Scientist: The target is Mini-ribonuclease 3 from Bacillota, and the site is a mostly helical face with an adjoining loop.

The target sequence is: MEQNQAPLCDRGQIQMLAYAYMGDALYDAFVRDRLIRRHPGETAHQLHLRAVRVVRCGAQAKTALGILDSLTPQERDIFRRGRNAKSPTVPKNADVGEYRLATGFEALLGYLHLHGNGERLQEILALCEAQGWEDE

The starting nanobody is: EVQLQASGGGLVQAGGSLRLSCAASRSISSFTRTGWYRQAPGKQRELVASIYKDGSTNYPDSVKGRFAISRDNAENTVYLQMNSLKPEDTAVYYCNTISKGLDVFWGQGTQVTVSS

Backbone model:
Amino acid sequence: MEQNQAPLCDRGQIQMLAYAYMGDALYDAFVRDRLIRRHPGETAHQLHLRAVRVVRCGAQAKTALGILDSLTPQERDIFRRGRNAKSPTVPKNADVGEYRLATGFEALLGYLHLHGNGERLQEILALCEAQGWEDE
Amino acid sequence: EVQLQASGGGLVQAGGSLRLSCAASRSISSFTRTGWYRQAPGKQRELVASIYKDGSTNYPDSVKGRFAISRDNAENTVYLQMNSLKPEDTAVYYCNTISKGLDVFWGQGTQVTVSS
């Protein structure tokens, strides 16, 4: 069943951490799709090991920095606001700076999706892949 | 404000090497990321190498194994070593850097021409 593409209400009603919540799922799905296509003979376990290296906070932080120069001023603002959003907990095994950058990255992705900017979201995801991932 | 000066371009035969320099107007040890990009006529600018504050590097498949990015904090300079050059590497090369505050600064380009 196809889902409607209508955007949600304006961003002032959605917290930056909620955007990151959505962006986490979007990026994970994108990474899995790309890794399966790149490695058609690999098992789910092999694909999982590759995916973990790409979606962990440190890797996402570097990816976010790598695309920052391709963002519009508005998109960079959303990224900064997501990075600066107060999180009640930071995972034990994460560097705080990397976790915050990853959160800003996910917030940008979630924002673009929830505000109906799907073409731009796909452009940004393509830029992320084009930099090269640490999946090996 | 950070000013970047890219230099080291020129004409080289296929199979040859060049080293590009990106000199910064202030200390580069605090930059979160520095990248080298290129733009050939009629094409979009593309990343060819990046180096992060922790020293890790990243390359697209098109140049991996041929290009190497490095930095010299004492000289406030980031280098791009380009080996085994091909005519398709012909482009204007640019560097940029991302400050701790997440501001992006671009340098002027330097022309690299690889003849067959």
């Amino acid at each position: 069943m196809e889902q409607n593409q209508a955007p949600l209400c304006d961003r002032g009603q959605i917290q930056m951490l909620a955007y990151a919540y959505m962006g986490d799922a979007l990026y994970d799905a994108f990474v899995r799709d790309r890794l399966i296509r790149r490695h058609p003979g690999e098992t789910a376990h092999q694909l999982h090991l590759r995916a973990v290296r790409v979606v962990r906070c440190g890797a996402q932080a570097k990816t976010a920095l790598g695309i920052l120069d391709s963002l519009t001023p508005q998109e960079r603002d959303i990224f900064r606001r997501g990075r600066n959003a107060k999180s009640p907990t930071v995972p034990k095994n994460a560097d705080v700076g990397e976790y915050r950058l990853a959160t800003g990255f996910e917030a940008l992705l979630g924002y673009l999706h929830l505000h109906g900017n799907g073409e731009r979201l796909q452009e940004i995801l393509a830029l992320c892949e084009a930099q090269g991932w640490e999946d090996e | 404000e950070v000013q970047l000066q890219a230099s080291g371009g020129g004409l080289v035969q296929a199979g040859g090497s060049l080293r590009l320099s990106c000199a910064a107007s202030r200390s580069i040890s605090s930059f979160t990321r520095t990248g080298w990009y290129r733009q050939a006529p009629g094409k979009q600018r593309e990343l060819v190498a990046s180096i992060y504050k922790d020293g890790s590097t990243n390359y697209p498949d098109s140049v991996k194994g041929r290009f190497a990015i490095s930095r010299d904090n004492a000289e406030n300079t980031v280098y791009l070593q380009m080996n085994s050059l091909k005519p398709e590497d012909t482009a204007v090369y640019y560097c940029n850097t991302i400050s701790k505050g997440l501001d992006v600064f671009w340098g002027q380009g330097t022309q690299v021409t690889v003849s067959s």

Colleague: All structures and binding effects here come from computation, not measurement. Nanobody numbering is sequential along the chain.

Scientist: The first candidate changes L to F at position 102, in CDR3. The leucine rests against target L68, F79, R80 and R83, with a backbone hydrogen bond to R80. What happens?

Colleague: It scores below the starting design. No reliable pose emerges, so a poor fit for the larger ring is only a guess.

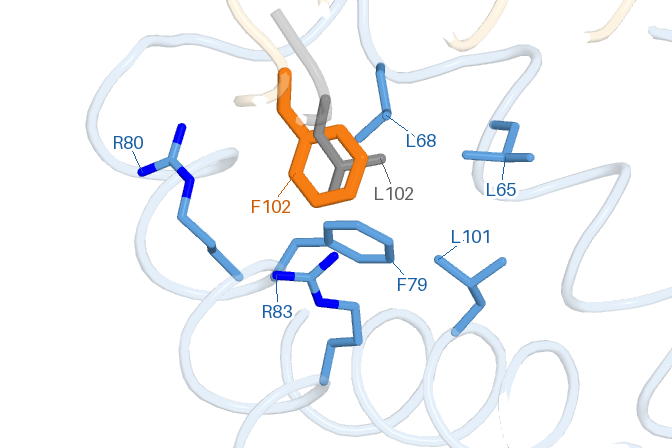
L to F at position 102, with the old side chain gray, the new one orange, and target residues including L68, F79 and R83 blue. The close-ups each come from a single predicted structure, whose polar contacts are dashed; the text counts only contacts that most of the models share.

Scientist: And Y to L at position 52, in CDR2? The tyrosine contacts target K62 and L65 and hydrogen-bonds to the K62 backbone.

Colleague: That is predicted to weaken binding. The pose is uncertain, but branched leucine may suit this spot less than a flat ring.

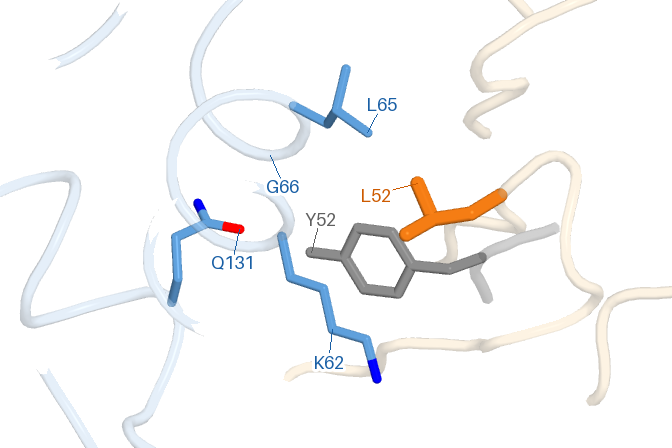
Y to L at position 52, beside target K62 and L65.

Scientist: What about T to S at position 34, in CDR1, with K to P at position 100, in CDR3? The threonine has no stable target contact, and the lysine grazes target R83.

Colleague: The pair scores above the start and becomes the working design. Contacts at both positions are unchanged. Proline might usefully stiffen the loop, though either mutation could be responsible.

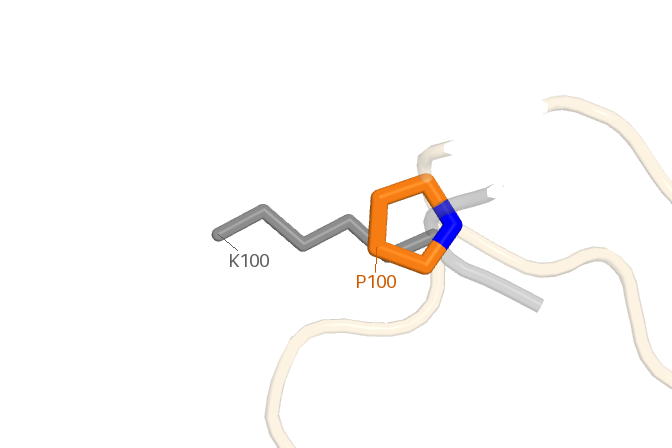
K to P at position 100, with no target residue near enough to draw.

Scientist: Next is T to S at position 32, in CDR1, with L to R at position 102. The threonine touches target L65, and the leucine target L68, F79, R83 and L101.

Colleague: This candidate is predicted to bind far worse, and it cannot be placed reliably. A positive charge on a greasy patch beside target arginines could be costly, but the serine may contribute.

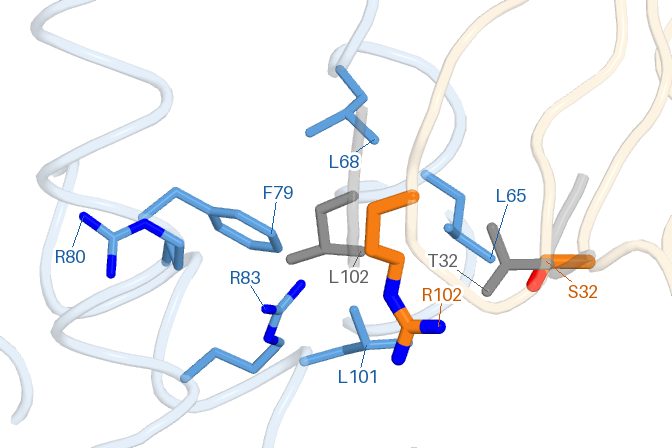
T to S at position 32 and L to R at position 102, near target L65, F79 and R83.

Scientist: How about Y to F at position 52? That removes the hydroxyl from the ring lying against target K62 and L65.

Colleague: It scores about level and is not kept. The ring holds both contacts, while the hydrogen bond disappears, as does binder V104's contact with target L68. The hydroxyl seems dispensable.

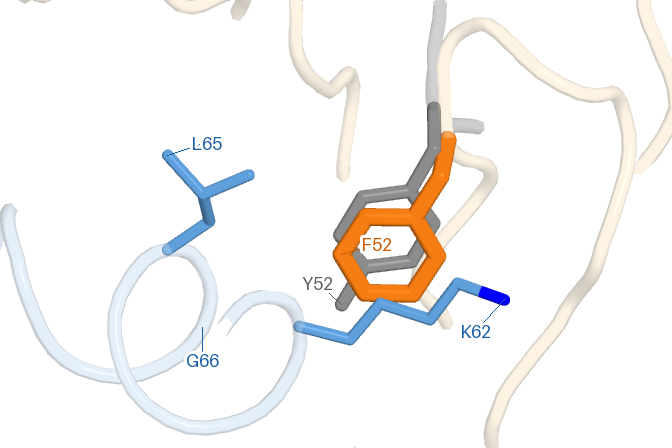
Y to F at position 52, beside target K62, L65 and G66.

Scientist: In CDR1, what of T to E at position 32 with R to S at position 33? Both old residues touch target L65, and the arginine also meets G66.

Colleague: Together they are predicted to strengthen binding, and both carry forward. Binder E32 still contacts target L65, while S33 only brushes it. Binder Y52 and N96 lose hydrogen bonds, and D54 sits near the like-charged target E98, so the contacts don't explain the gain.

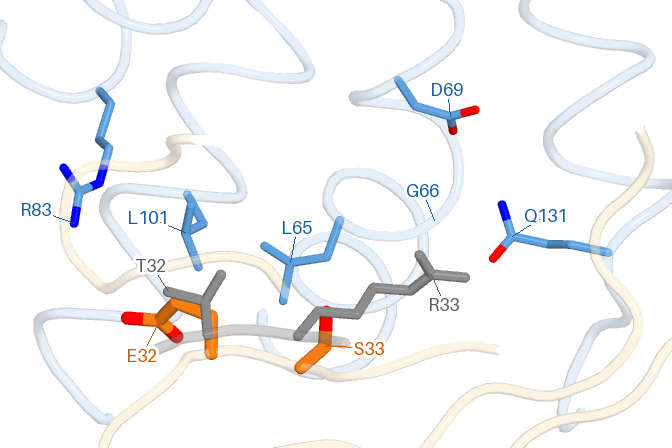
T to E at position 32 and R to S at position 33, near target L65 and G66.

Scientist: Then comes Y to G at position 52 with Y to K at position 59, both in CDR2. The first tyrosine leans on target K62 and L65; the second skims target Q131 and G132.

Colleague: That scores far below the working design. Glycine makes no lasting contact, and lysine just grazes target Q131. Despite new contacts elsewhere, binder D54 and S56 let go of target K62. Removing the ring may unsettle CDR2, though its effect isn't isolated.

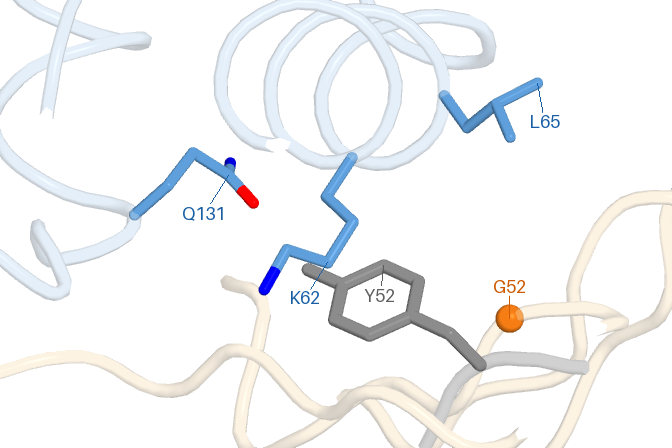
Y to G at position 52, near target K62, L65 and Q131.

Scientist: And I to L at position 98 with L to Q at position 102? In CDR3, the isoleucine covers target L65 and L68, and the leucine target F79, R83 and L101.

Colleague: The pair is computed to be strongly unfavorable, with no dependable pose. Reshaping one hydrophobic contact while making another polar plausibly spoils the packing.

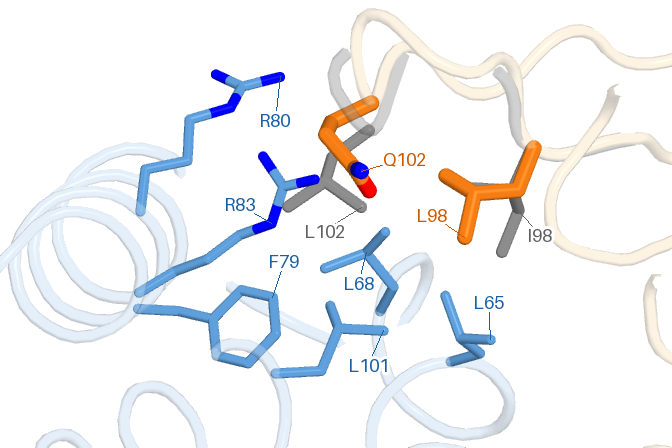
I to L at position 98 and L to Q at position 102, overlaid on the earlier pose near target L65, L68 and F79.

Scientist: What does P to A at position 100 do? The proline's backbone now hydrogen-bonds to target R83.

Colleague: It is predicted to destabilize the complex. Alanine keeps that bond, which suggests that proline's value lies in restricting the loop's shape.

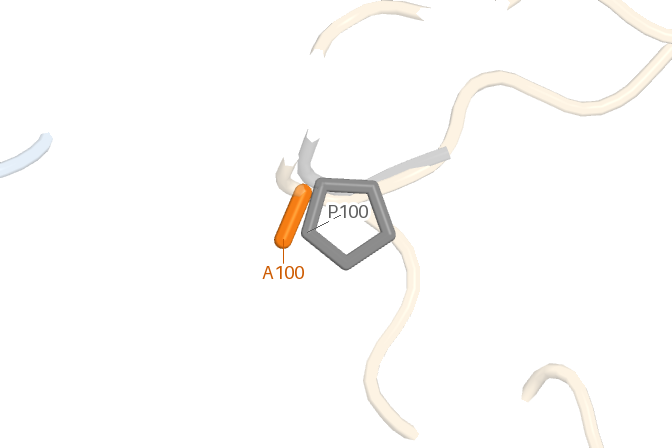
P to A at position 100, with no target residue within drawing range.

Scientist: And L to M at position 102, where leucine sits against target F79, R83 and L101?

Colleague: It scores below the working design. Methionine keeps those contacts and adds target L65 and L68, but lacks the backbone bond to R80. Its flexible chain may also cost more to hold still.

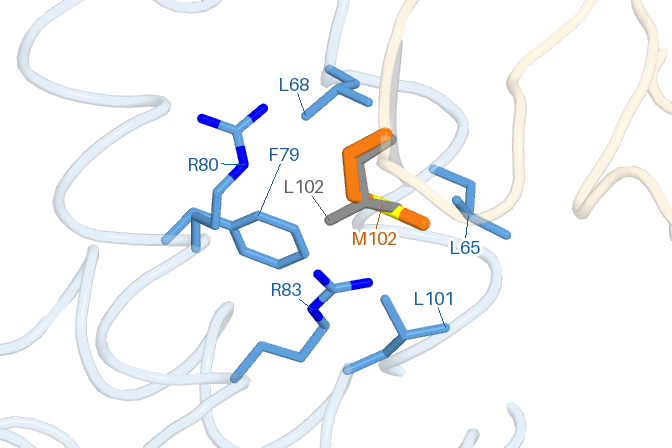
L to M at position 102, among target L65, L68, F79, R83 and L101.

Scientist: Consider D to E at position 54, in CDR2. The aspartate forms a salt bridge with target K62, close to target E98.

Colleague: The mutation is predicted to weaken binding sharply. Glutamate has the same bridge and the same acidic neighbor, so the contacts leave this unexplained. Perhaps the extra length strains the geometry.

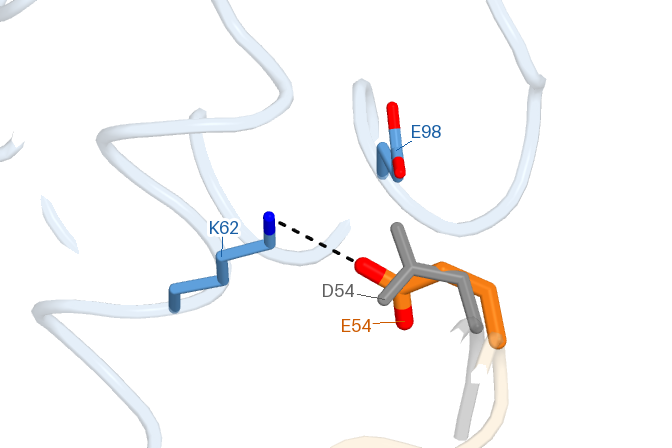
D to E at position 54, with target K62 and E98.

Scientist: What about S to L at position 56, in CDR2, with V to F at position 104, in CDR3? The serine hydrogen-bonds to target K62, and the valine touches target L68.

Colleague: This candidate scores far below the working design. Leucine meets target K62 without a hydrogen bond, and phenylalanine spreads over target L68, D69 and R76. The lost bond, crowding, or both could be at fault.

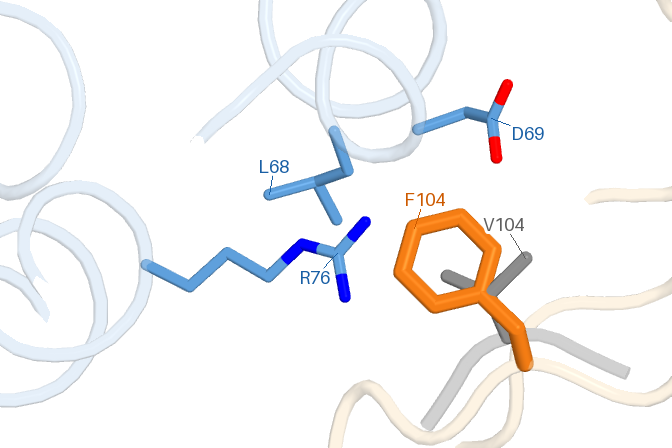
V to F at position 104, beside target L68, D69 and R76.

Scientist: Now take G to D at position 101 with D to E at position 103. In CDR3, the glycine brushes target R80, and the aspartate forms a salt bridge with it.

Colleague: They are computed to be unfavorable. Binder D101 gains a backbone bond to target R80, but E103 loses the bridge, and binder N58 loses its bond to target G132. Placement of charge seems to matter more than amount.

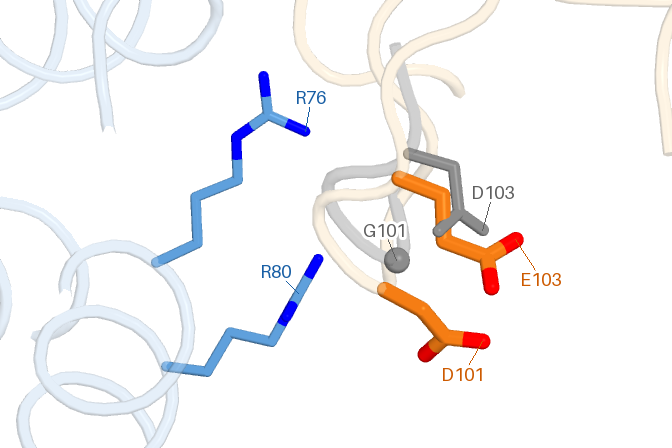
G to D at position 101 and D to E at position 103, near target R76 and R80.

Scientist: And V to I at position 104, where valine contacts target L68?

Colleague: It is predicted to stabilize the complex and joins the working design. Isoleucine reaches both target L68 and D69, so one extra carbon probably fills a little spare room.

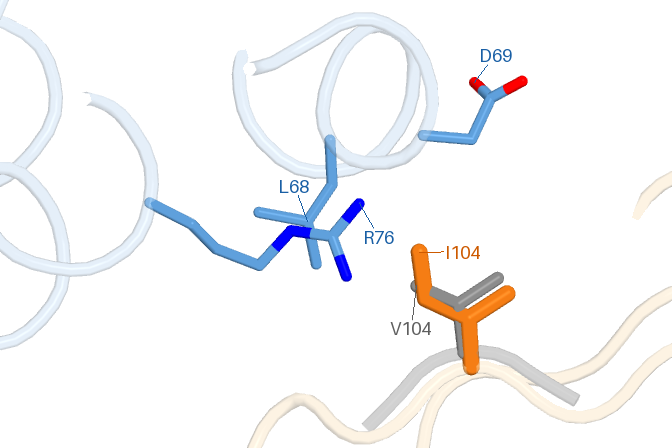
V to I at position 104, beside target L68, D69 and R76.

Scientist: How does D to Y at position 54 fare with L to F at position 102? The aspartate pairs with target K62, and the leucine lies on target F79, R83 and L101.

Colleague: The candidate is predicted to bind much worse. The pose shifts, with tyrosine on target D95 and G97 and phenylalanine adding target L68, R76 and R80. Salt bridges to target K62 and D69 vanish, so the two rings may displace the binder from its polar anchors.

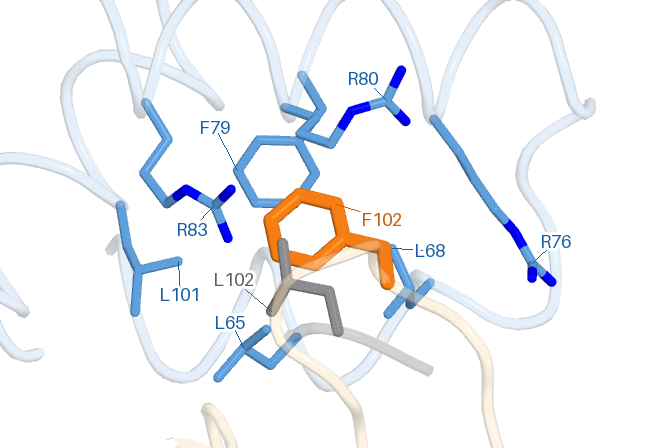
L to F at position 102, among target L68, R76, F79, R80 and R83.

Scientist: What of E to L at position 32 with Y to Q at position 52? Both old residues touch target L65, and the tyrosine also K62.

Colleague: Predicted binding is essentially unchanged, so the working design stands. Leucine holds target L65 and glutamine K62. Binder D54 and S56 lose their bonds to that lysine, but T57 and N58 gain contacts with it, perhaps compensating.

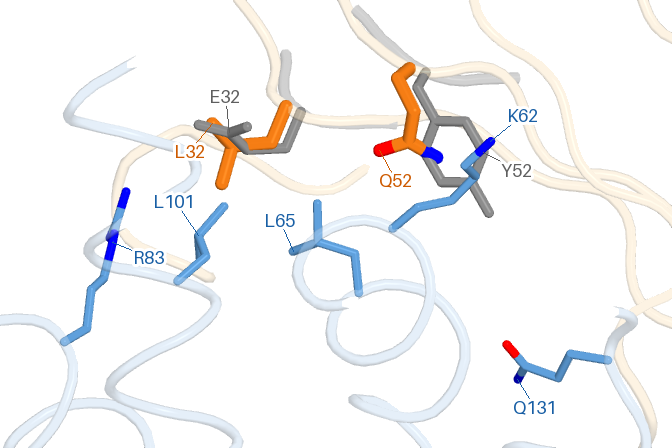
E to L at position 32 and Y to Q at position 52, near target K62 and L65.

Scientist: And Y to F at position 52 with N to R at position 58, in CDR2? The tyrosine rests on target K62 and L65; the asparagine bonds to the backbone of target Q131 and G132.

Colleague: The pair is predicted to bind better and is kept. Phenylalanine preserves the ring contacts. Arginine lies along target K62 and hydrogen-bonds to T63, Q131 and the backbones of A59 and G132. Since the phenylalanine alone is neutral in an earlier candidate, arginine's reach probably supplies the gain.

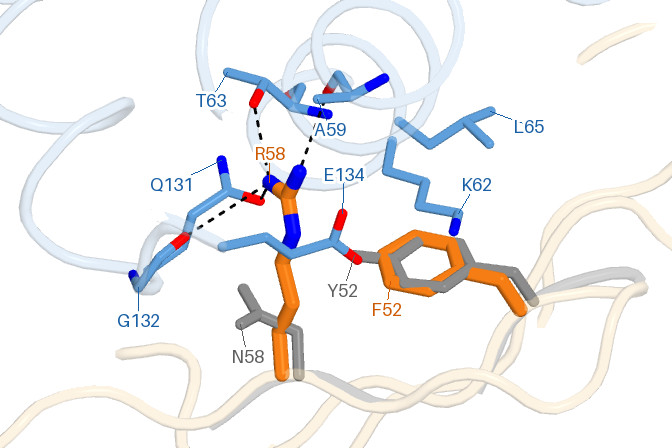
Y to F at position 52 and N to R at position 58, near target A59, K62, T63, Q131 and G132.

Scientist: What about R to Y at position 58, replacing the arginine that spans target A59, T63, Q131 and G132?

Colleague: It scores far below the working design. Tyrosine touches target Q131 and G132 and bonds to the Q131 backbone, but misses A59, K62 and T63. It apparently cannot link helix and loop as arginine does.

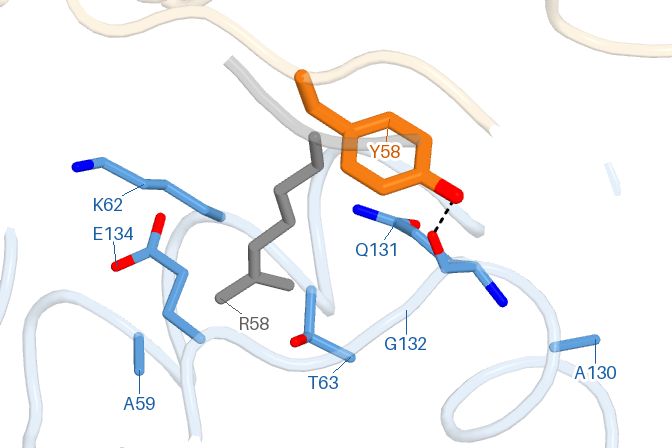
R to Y at position 58, near target A59, T63, Q131 and G132.

Scientist: Which design comes out best overall?

Colleague: The one carrying E32, S33, S34, F52, R58, P100 and I104. It scores far above the start, with a confidently predicted interface.

Its sequence is: EVQLQASGGGLVQAGGSLRLSCAASRSISSFESSGWYRQAPGKQRELVASIFKDGSTRYPDSVKGRFAISRDNAENTVYLQMNSLKPEDTAVYYCNTISPGLDIFWGQGTQVTVSS

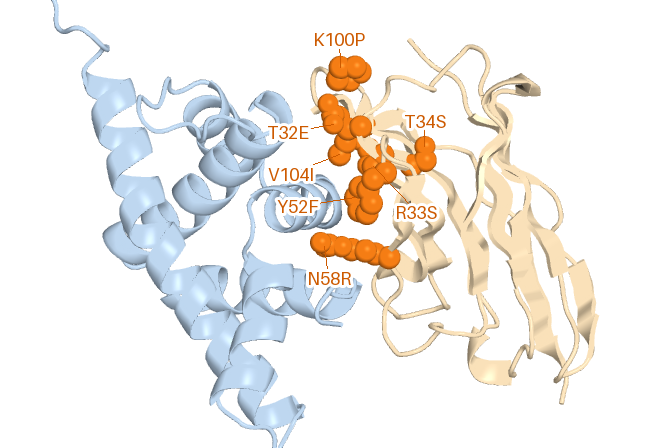
The final complex, with the target pale blue, the binder pale orange, and side chains that differ from the start as orange spheres.

Scientist: So what does this target want from a binder?

Colleague: The predictions favor medium-sized aliphatic side chains in CDR3: I98 on target L65 and L68, L102 on target F79, R83 and L101, and I104 on target L68 and D69, with proline at binder position 100. In CDR2, they favor short, polar D54 and S56 at target K62, and arginine at 58 linking the target's helix and loop. Either phenylalanine or tyrosine suits position 52. Framework Y37, R45 and W106 meet target D69, though no mutation tests them.

They disfavor phenylalanine or methionine at binder position 102, leucine at 52, glutamate at 54, tyrosine at 58 and alanine at 100. Polar residues at 102, glycine at 52, and bulky residues at 54, 56 or 104 also look risky, but that evidence comes only from paired mutations.